# Editing a nanobody against a Cytobacillus SLH domain-containing protein

Target, an SLH domain-containing protein from Cytobacillus: MKKLFLNMISIISFAPFITQVTQADVTNNLRKLKDYSWFNAYLQNEIYRNLIIHNVRVRNVIGEFNEKRFNHGSYQKKMDKKLNTVLLNEEIRTNV

Starting nanobody, numbered sequentially: QVQLQESGGGLVQAGGSLRLSCAASGNTSSFLVVGWYRQAPGKEREFVAAIFAAGSTDYADSVKGRFTISRDNAKNTVYLQMNSLKPEDTAVYYCASALRSYWGQGTQVTVSS

Modelled complex:
Amino acid sequence: MKKLFLNMISIISFAPFITQVTQADVTNNLRKLKDYSWFNAYLQNEIYRNLIIHNVRVRNVIGEFNEKRFNHGSYQKKMDKKLNTVLLNEEIRTNV
Amino acid sequence: QVQLQESGGGLVQAGGSLRLSCAASGNTSSFLVVGWYRQAPGKEREFVAAIFAAGSTDYADSVKGRFTISRDNAKNTVYLQMNSLKPEDTAVYYCASALRSYWGQGTQVTVSS
């Protein structure tokens, strides 16, 4: 207990702050984004759907979206462009 | 597989207008994010405009304020309205879907001085 606690404190005290997207963040955002027609259009495309389900870089981008802003039109446009960019890049990088 | 067909090109005097169409058939679920590109003789293909799934648009600086991209989802068609045309707008214009492998055959736009 004491040794493990000191090790955890030492890691936190000296490590840089790292913000990570969790799988729960991704799953929550996917569930909510499915209510929006523009996002569902991505899911109807077989190649994009496969990337959204399986590709780590695409899933990380989705998990980074701020769910509190999902209903704001300007934020939807930002998410759309960012999602399209990562989908296109990953299609090119992995499609051979 | 989506098939894309451009139309609406032609010869026009400088200052004139043209409206290009990009009609999709086949698997139209791939007709989600659509871009217009152009290629002048001896030059690389360049970006002109794009329309995204949520309706946002992007334009090359050289066409901002003169060109407008729009979409009619009922017709599976994307349009490029080109106003105040200049001789440097002369090129073959292509539409492409977000799936990078799907391009139309192109439509020629020629702007005479």
């Amino acid at each position: 207990m004491k040794k493990l606690f000191l090790n955890m404190i030492s890691i936190i005290s000296f490590a840089p702050f790292i913000t990570q997207v969790t799988q729960a963040d991704v799953t929550n955002n996917l569930r909510k984004l499915k209510d929006y027609s523009w996002f569902n259009a991505y899911l109807q495309n077989e190649i994009y759907r496969n990337l959204i389900i399986h590709n780590v870089r695409v899933r990380n981008v989705i998990g980074e979206f701020n769910e509190k802003r999902f209903n704001h039109g300007s934020y939807q446009k930002k998410m759309d462009k960012k999602l399209n960019t990562v989908l296109l890049n990953e299609e090119i990088r992995t499609n051979v | 597989q989506v098939q894309l067909q451009e139309s609406g090109g032609g010869l026009v005097q400088a200052g004139g207008s043209l409206r290009l169409s990009c009609a999709a058939s086949g698997n139209t679920s791939s007709f989600l994010v659509v871009g217009w590109y152009r290629q002048a003789p001896g030059k690389e293909r360049e970006f002109v405009a794009a329309i995204f799934a949520a309706g946002s648009t992007d334009y090359a600086d050289s066409v901002k304020g003169r060109f407008t991209i729009s979409r009619d989802n009922a017709k599976n068609t994307v349009y490029l309205q080109m106003n105040s045309l200049k001789p440097e707008d002369t090129a073959v214009y292509y539409c492409a879907s977000a799936l990078r492998s799907y391009w139309g055959q192109g439509t020629q736009v020629t702007v005479s001085s």

All structures and binding effects here were predicted by computation, and none was measured.

## Design 1: L32->Y, A98->W, R100->M

In the nanobody's CDR1, L32 lay against target A41 and Y42. In CDR3, A98 grazed target Y48 and L88, and R100 rested on target I92. With all three replaced, the design was expected to be a much weaker binder than the starting template. It could not be placed reliably, so crowding by the new rings was only a possible cause.

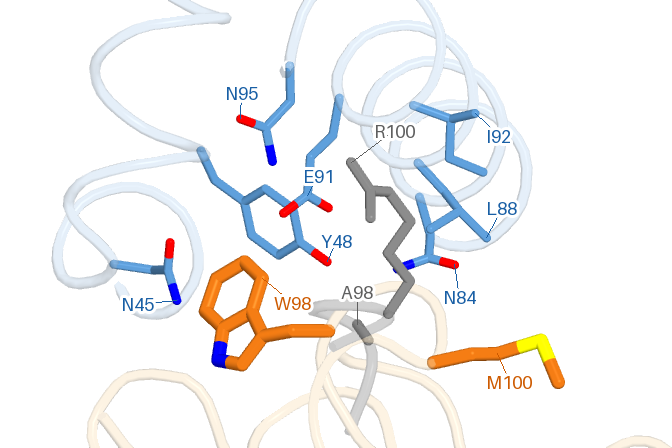
A98->W and R100->M overlaid on the template's pose near target Y48, L88 and I92, with old side chains gray, new ones orange and target residues blue. Each close-up shows one of several predicted models, with close polar atoms joined by dashes; the description keeps to bonds found in a majority of the models.

## Design 2: F31->I, A98->P

F31 in CDR1 had no lasting contact with the target, while A98 sat at the edge of target Y48 and L88. The prediction was a weaker binder, with no dependable pose. Proline restricts the backbone and may have distorted CDR3.

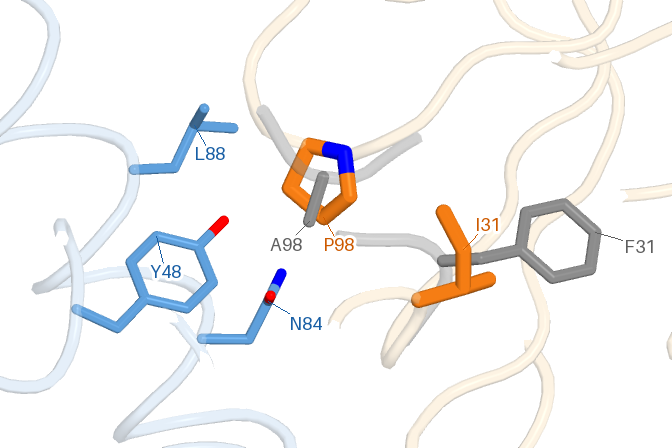
A98->P and F31->I, with target Y48, N84 and L88.

## Design 3: L32->V, A54->L

L32 touched target A41 and Y42. In CDR2, A54 met target W38 and D80, hydrogen bonding to D80 through its backbone. This design was expected to be a stronger binder and became the template.

V32 contacted target A41 and Y48. L54 kept alanine's interactions and also reached target Q76 and K77. Long polar side chains have carbon-rich stems, so leucine plausibly covered surface that alanine had left open, although either edit could have contributed.

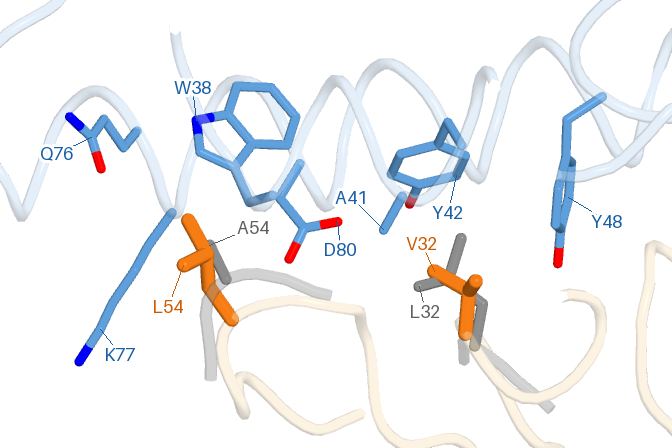
A54->L and L32->V among target W38, A41, Y48, Q76, K77 and D80.

## Design 4: V33->T, F52->Y

V33 in CDR1 lay against target Y42 and N84, and F52 in CDR2 against target K81 and N84. Together, these hydroxyl-adding edits gave a stronger predicted binder, and both were carried forward.

T33 hydrogen bonded to target Y42 and N84, and through its backbone to Y48. Y52 retained phenylalanine's contacts. Elsewhere, nanobody D58 gained a salt bridge to target K81, and the A98 backbone bonded to target Y48. Threonine is shaped like valine, so it probably satisfied polar neighbours without disturbing the fit.

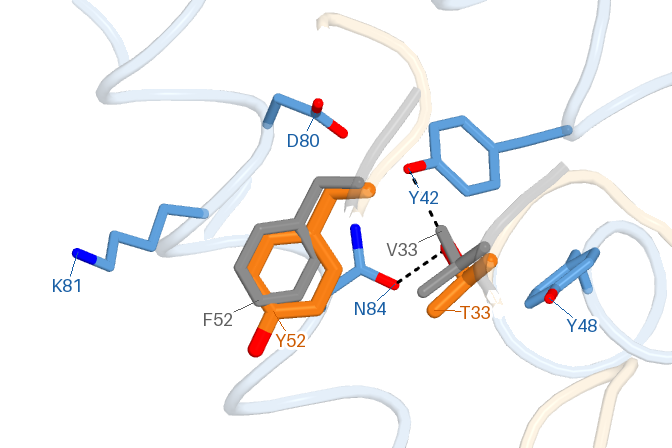
V33->T and F52->Y beside target Y42, Y48, K81 and N84.

## Design 5: S30->P, R100->L, S101->T

S30 in CDR1 hydrogen bonded to target N45. R100 now touched target L88, E91 and I92, forming a salt bridge with E91, and neighbouring S101 brushed target I47. Predicted binding was about the same, so the template stayed.

P30 had no stable partner, L100 kept only target L88, and T101 settled against target I47. Backbone bonds from nanobody T57 to target K81 and from A98 to target Y48 disappeared. New nonpolar contact may have offset the polar losses.

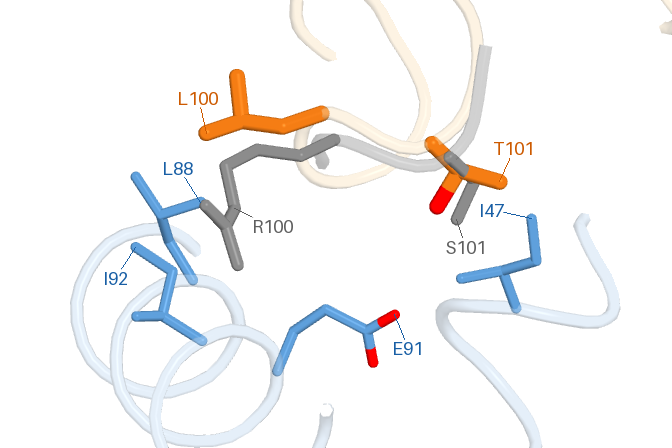
R100->L and S101->T near target I47, L88, E91 and I92.

## Design 6: Y52->F, D58->E, R100->L

Y52 lay against target K81 and N84, D58 in CDR2 paired with K81, and R100 paired with target E91. A weaker binder was expected from these edits.

F52 and E58 preserved their predecessors' contacts, while L100 touched target L88 and I92 without a salt bridge. Nanobody V32 and A98 both lost their hold on target Y48. That loosening might have mattered, but could not be traced to one edit.

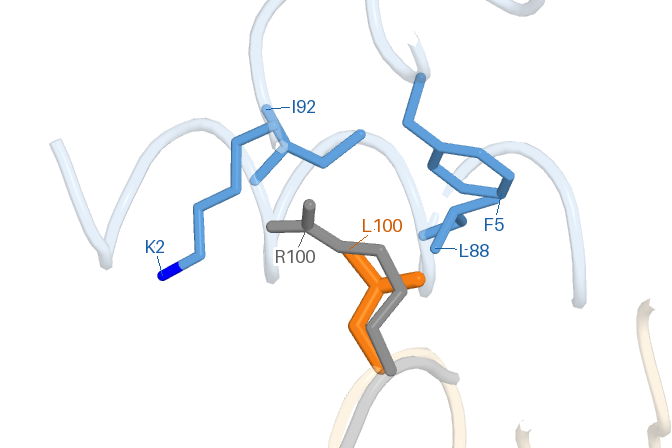
R100->L, with the template overlaid on the new pose, near target L88 and I92.

## Design 7: Y52->S, S56->A

The Y52 ring contacted target K81 and N84, and S56 in CDR2 skimmed target K77, D80 and K81. The smaller pair was expected to make a weaker binder.

S52 hydrogen bonded to target D80 and still touched N84, but left K81, which A56 now met. Nanobody T33 traded its hydrogen bonds to target Y42 and N84 for one to Y48, and L54 lost target K77. The new bonds apparently could not replace a broad aromatic surface.

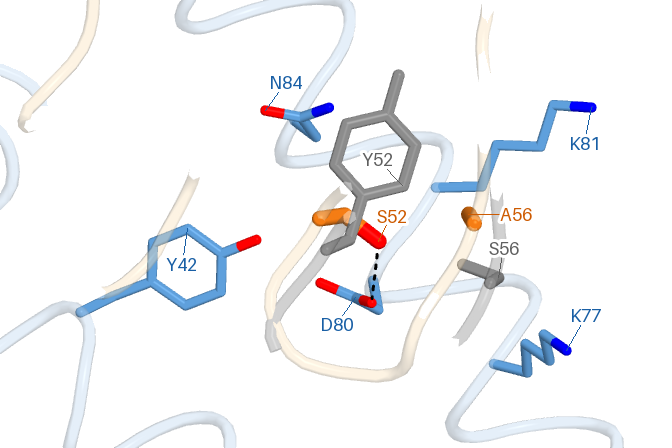
Y52->S and S56->A facing target K77, D80, K81 and N84.

## Design 8: A53->L, R100->L, S101->T

A53 in CDR2 touched target Y42 and made backbone hydrogen bonds to Y42 and D80. R100 met target L88, E91 and I92, while S101 grazed target I47. The result was expected to be a stronger binder, and all three edits entered the template.

L53 reached target W38 and kept the D80 bond. L100 touched target L88, and both T101 and nanobody L99 contacted target I47. Added nonpolar contact seemingly outweighed the loss of the E91 salt bridge and several hydrogen bonds. The same CDR3 edits had appeared in design 5 without a net gain, which pointed toward L53, though that design also carried P30.

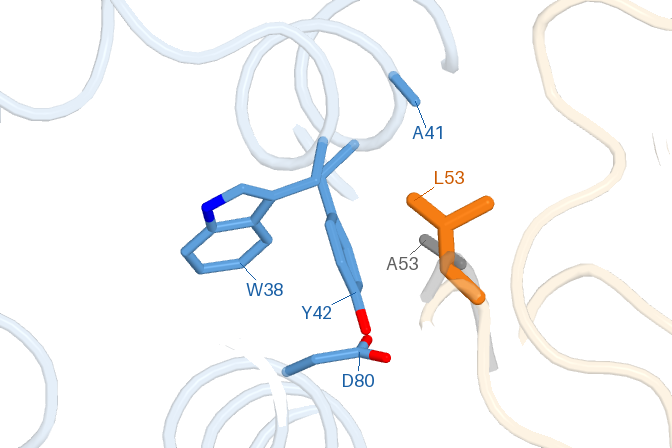
A53->L beside target W38, A41, Y42 and D80.

## Design 9: F31->I, V34->M

Neither F31 nor V34, both in CDR1, made sustained contact with the target. Replacing them yielded a weaker predicted binder.

The new residues also stayed clear. Nanobody S30 switched to bonding target N45 through its backbone, and Y102 lost target I47. These small shifts did not clearly explain the result, which may have reflected how the edited residues supported the loops.

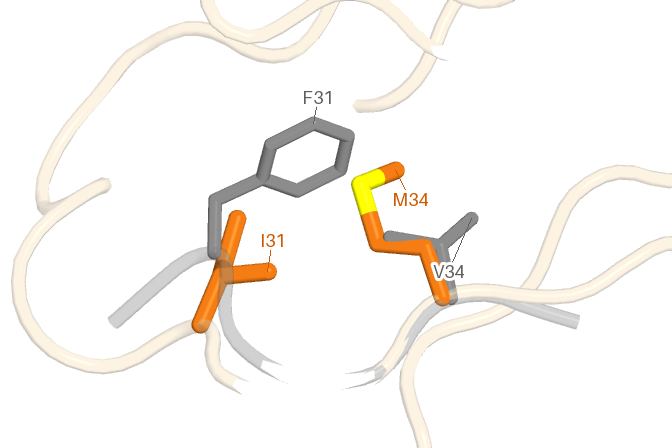
F31->I and V34->M, with the template overlaid on the new pose and no target residue near enough to draw.

## Design 10: L54->Y, L99->Y, T101->I

L54 spanned target W38, Q76, K77 and D80. L99 in CDR3 nestled among target I47, Y48, L87, L88 and E91, and T101 touched I47. This design was expected to be a far weaker binder, and no trustworthy pose emerged. Rigid tyrosine rings may have fitted poorly where the leucines were already well surrounded.

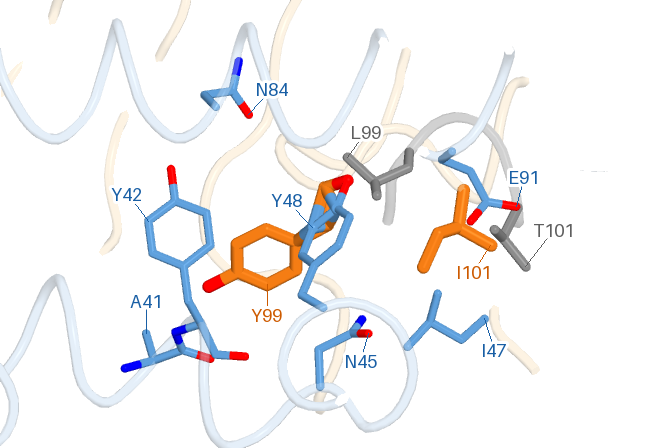
L99->Y and T101->I near target I47, Y48 and E91.

## Design 11: S30->P, V32->M, A98->H

S30 hydrogen bonded to target N45, V32 contacted target A41, Y42 and Y48, and A98 only brushed target N45, I47 and Y48. The combination was expected to be a stronger binder and became the template.

P30 rested on target A41, and M32 kept valine's partners. H98 supplied a hydrogen bond to target N45, as S30 had, while lying against Y48. Nanobody L53 also gained target Y42. Histidine's compact polar ring likely suited a spot between an amide and an aromatic side chain, although no edit was tested alone.

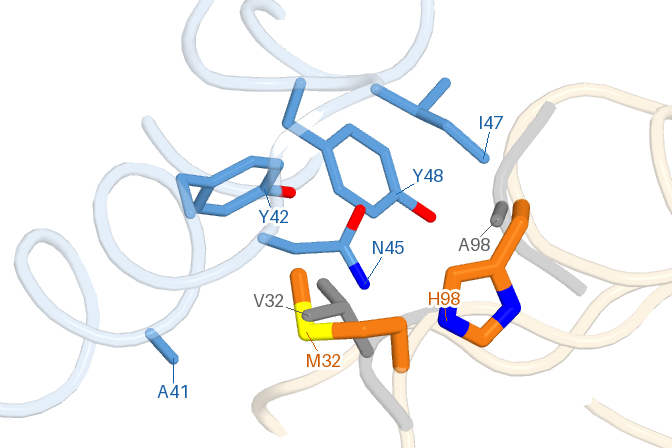
V32->M and A98->H with target A41, Y42, N45 and Y48.

## Design 12: T57->Y, L100->D, Y102->A

T57 in CDR2 grazed target K81. In CDR3, L100 touched target L88 and Y102 touched target I47. The prediction this time was a much weaker binder.

The pose shifted, leaving Y57 still at the fringe of target K81, D100 just within reach of target N45, and A102 without a partner. Nanobody P30 and M32 lost target A41, and M32 also lost Y42. Aspartate probably suited the nonpolar L88 and acidic E91 poorly, while alanine gave up the cover over I47.

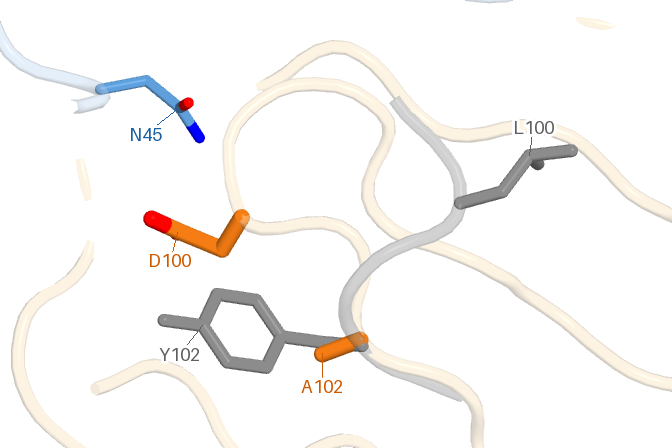
L100->D and Y102->A, with the template overlaid on the new pose, near target N45.

## Design 13: S56->L, L100->P

S56 lightly met target K77, and L100 lay against target L88. Changing both gave a far weaker predicted binder.

L56 contacted target K77 and K81, but the nanobody moved and P100 merely skimmed target Y48. Nanobody L99 picked up target N84, whereas P30, M32 and T33 lost contact with target A41, Y48 and N84, respectively. Either leucine's bulk or proline's constraint on CDR3 could have displaced the binder.

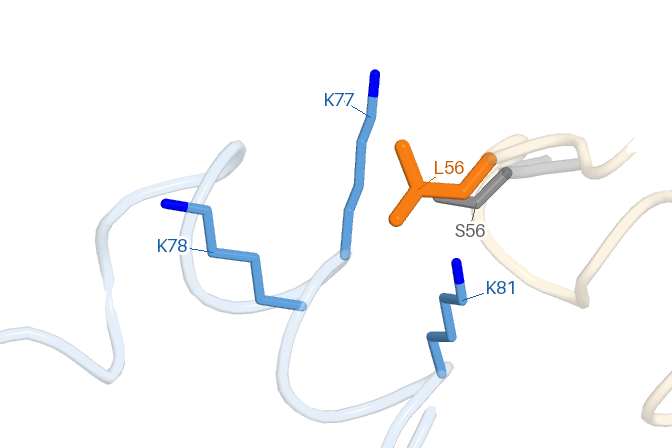
S56->L next to target K77, K78 and K81.

## Design 14: L53->F, L99->F, Y102->F

L53 contacted target W38 and Y42, L99 sat among target I47, Y48, L87, L88 and E91, and Y102 touched I47. With phenylalanine at each site, the design was expected to be a much weaker binder.

F53 kept target W38 and the D80 backbone bond but exchanged Y42 for A41, which nanobody P30 lost. F99 lost target I47 and E91, and F102 had no consistent contact. Shape seemed to matter here as well as hydrophobicity.

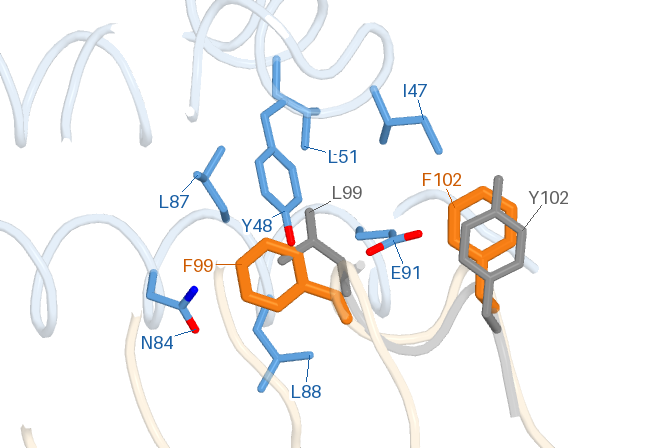
L99->F and Y102->F near target I47, Y48, L87, L88 and E91.

## Design 15: M32->V, Y52->F, H98->G

M32 touched target A41, Y42 and Y48, Y52 met target K81 and N84, and H98 engaged target N45 and Y48. A far weaker binder was predicted.

V32 lacked the target A41 contact, F52 kept tyrosine's partners, and G98 only grazed target I47 and Y48. Losing histidine's hydrogen bond and ring was a plausible cause, especially with P30 unable to bond to N45 as serine had.

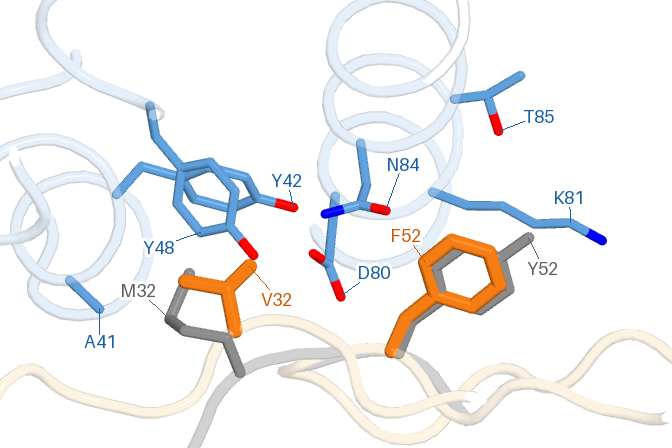
M32->V and Y52->F with target A41, Y42, Y48, K81 and N84.

## Design 16: L53->Y, H98->S, L99->Q

L53 rested on target W38 and Y42, H98 bonded to target N45, and L99 occupied the patch around target I47, Y48, L87 and L88. The design was expected to be a much weaker binder, and its position on the target was uncertain. Polar glutamine may have been costly in that largely nonpolar patch, though the other edits could have shared the blame.

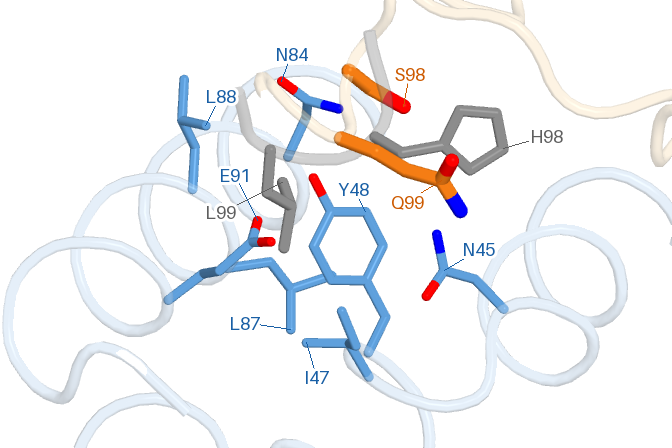
L99->Q and H98->S near target N45, I47, Y48, L87 and L88.

## Design 17: L54->N, T57->S, Y102->G

L54 covered target W38, Q76, K77 and D80, T57 brushed target K81, and Y102 met target I47. These edits produced a far weaker predicted binder with no reliable pose. Removing nonpolar surface from both CDR2 and CDR3 was a possible reason.

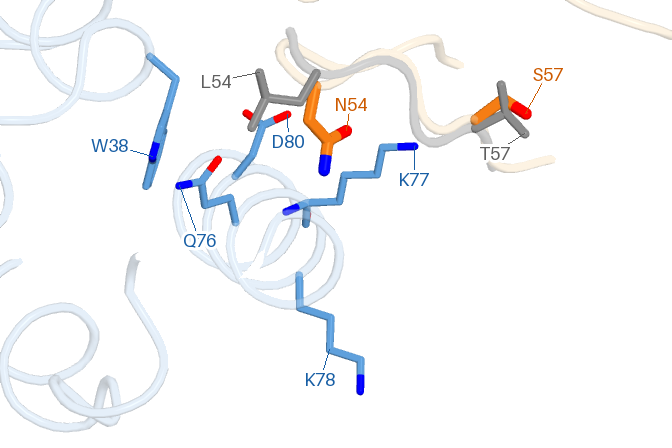
L54->N and T57->S overlaid on the template's pose near target W38, Q76, K77 and D80.

## The final template

Design 11 was the best overall. It had a confidently modelled interface and was expected to be a far stronger binder than the starting nanobody. It carried S30->P, L32->M, V33->T, F52->Y, A53->L, A54->L, A98->H, R100->L and S101->T.

Final sequence: QVQLQESGGGLVQAGGSLRLSCAASGNTSPFMTVGWYRQAPGKEREFVAAIYLLGSTDYADSVKGRFTISRDNAKNTVYLQMNSLKPEDTAVYYCASHLLTYWGQGTQVTVSS

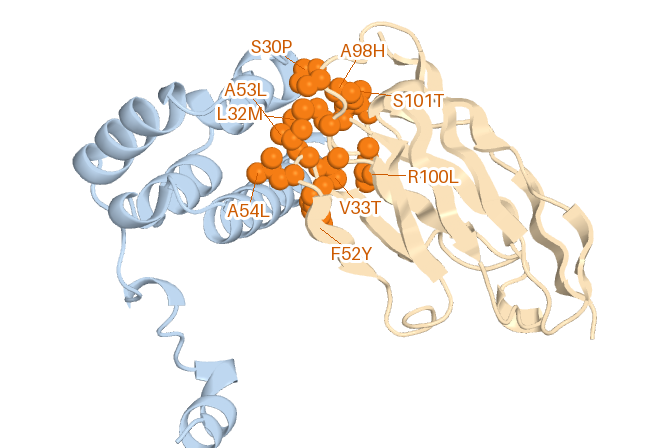
The whole final complex, with the target pale blue, the nanobody pale orange and side chains that differ from the start as orange spheres.

## What the predictions favored against this target

Because edits came in groups, these preferences are inferences. On this mostly helical site, the predictions favored aliphatic side chains over the nonpolar patches. Nanobody L53 and L54 covered target W38 and its neighbours while their backbones bonded to D80, and P30 and M32 met target A41, with M32 extending to Y42 and Y48. In CDR3, L99 filled the patch around target I47, Y48, L87 and L88, supported by L100 on L88 and by T101 and Y102 on I47.

Polar target residues called for matching nanobody partners: histidine at 98 for N45, threonine at 33 for N84, aspartate at 58 for K81, and a ring at 52, preferably tyrosine, across K81 and N84. The salt bridge to target E91 appeared dispensable.

The predictions disfavored designs with aromatic or polar replacements for the leucines at nanobody positions 53, 54 and 99, proline at 98 or 100, aspartate at 100, or small residues in place of Y52, H98 or Y102. They also favored leaving nanobody F31 and V34 alone, even though neither held on to the target.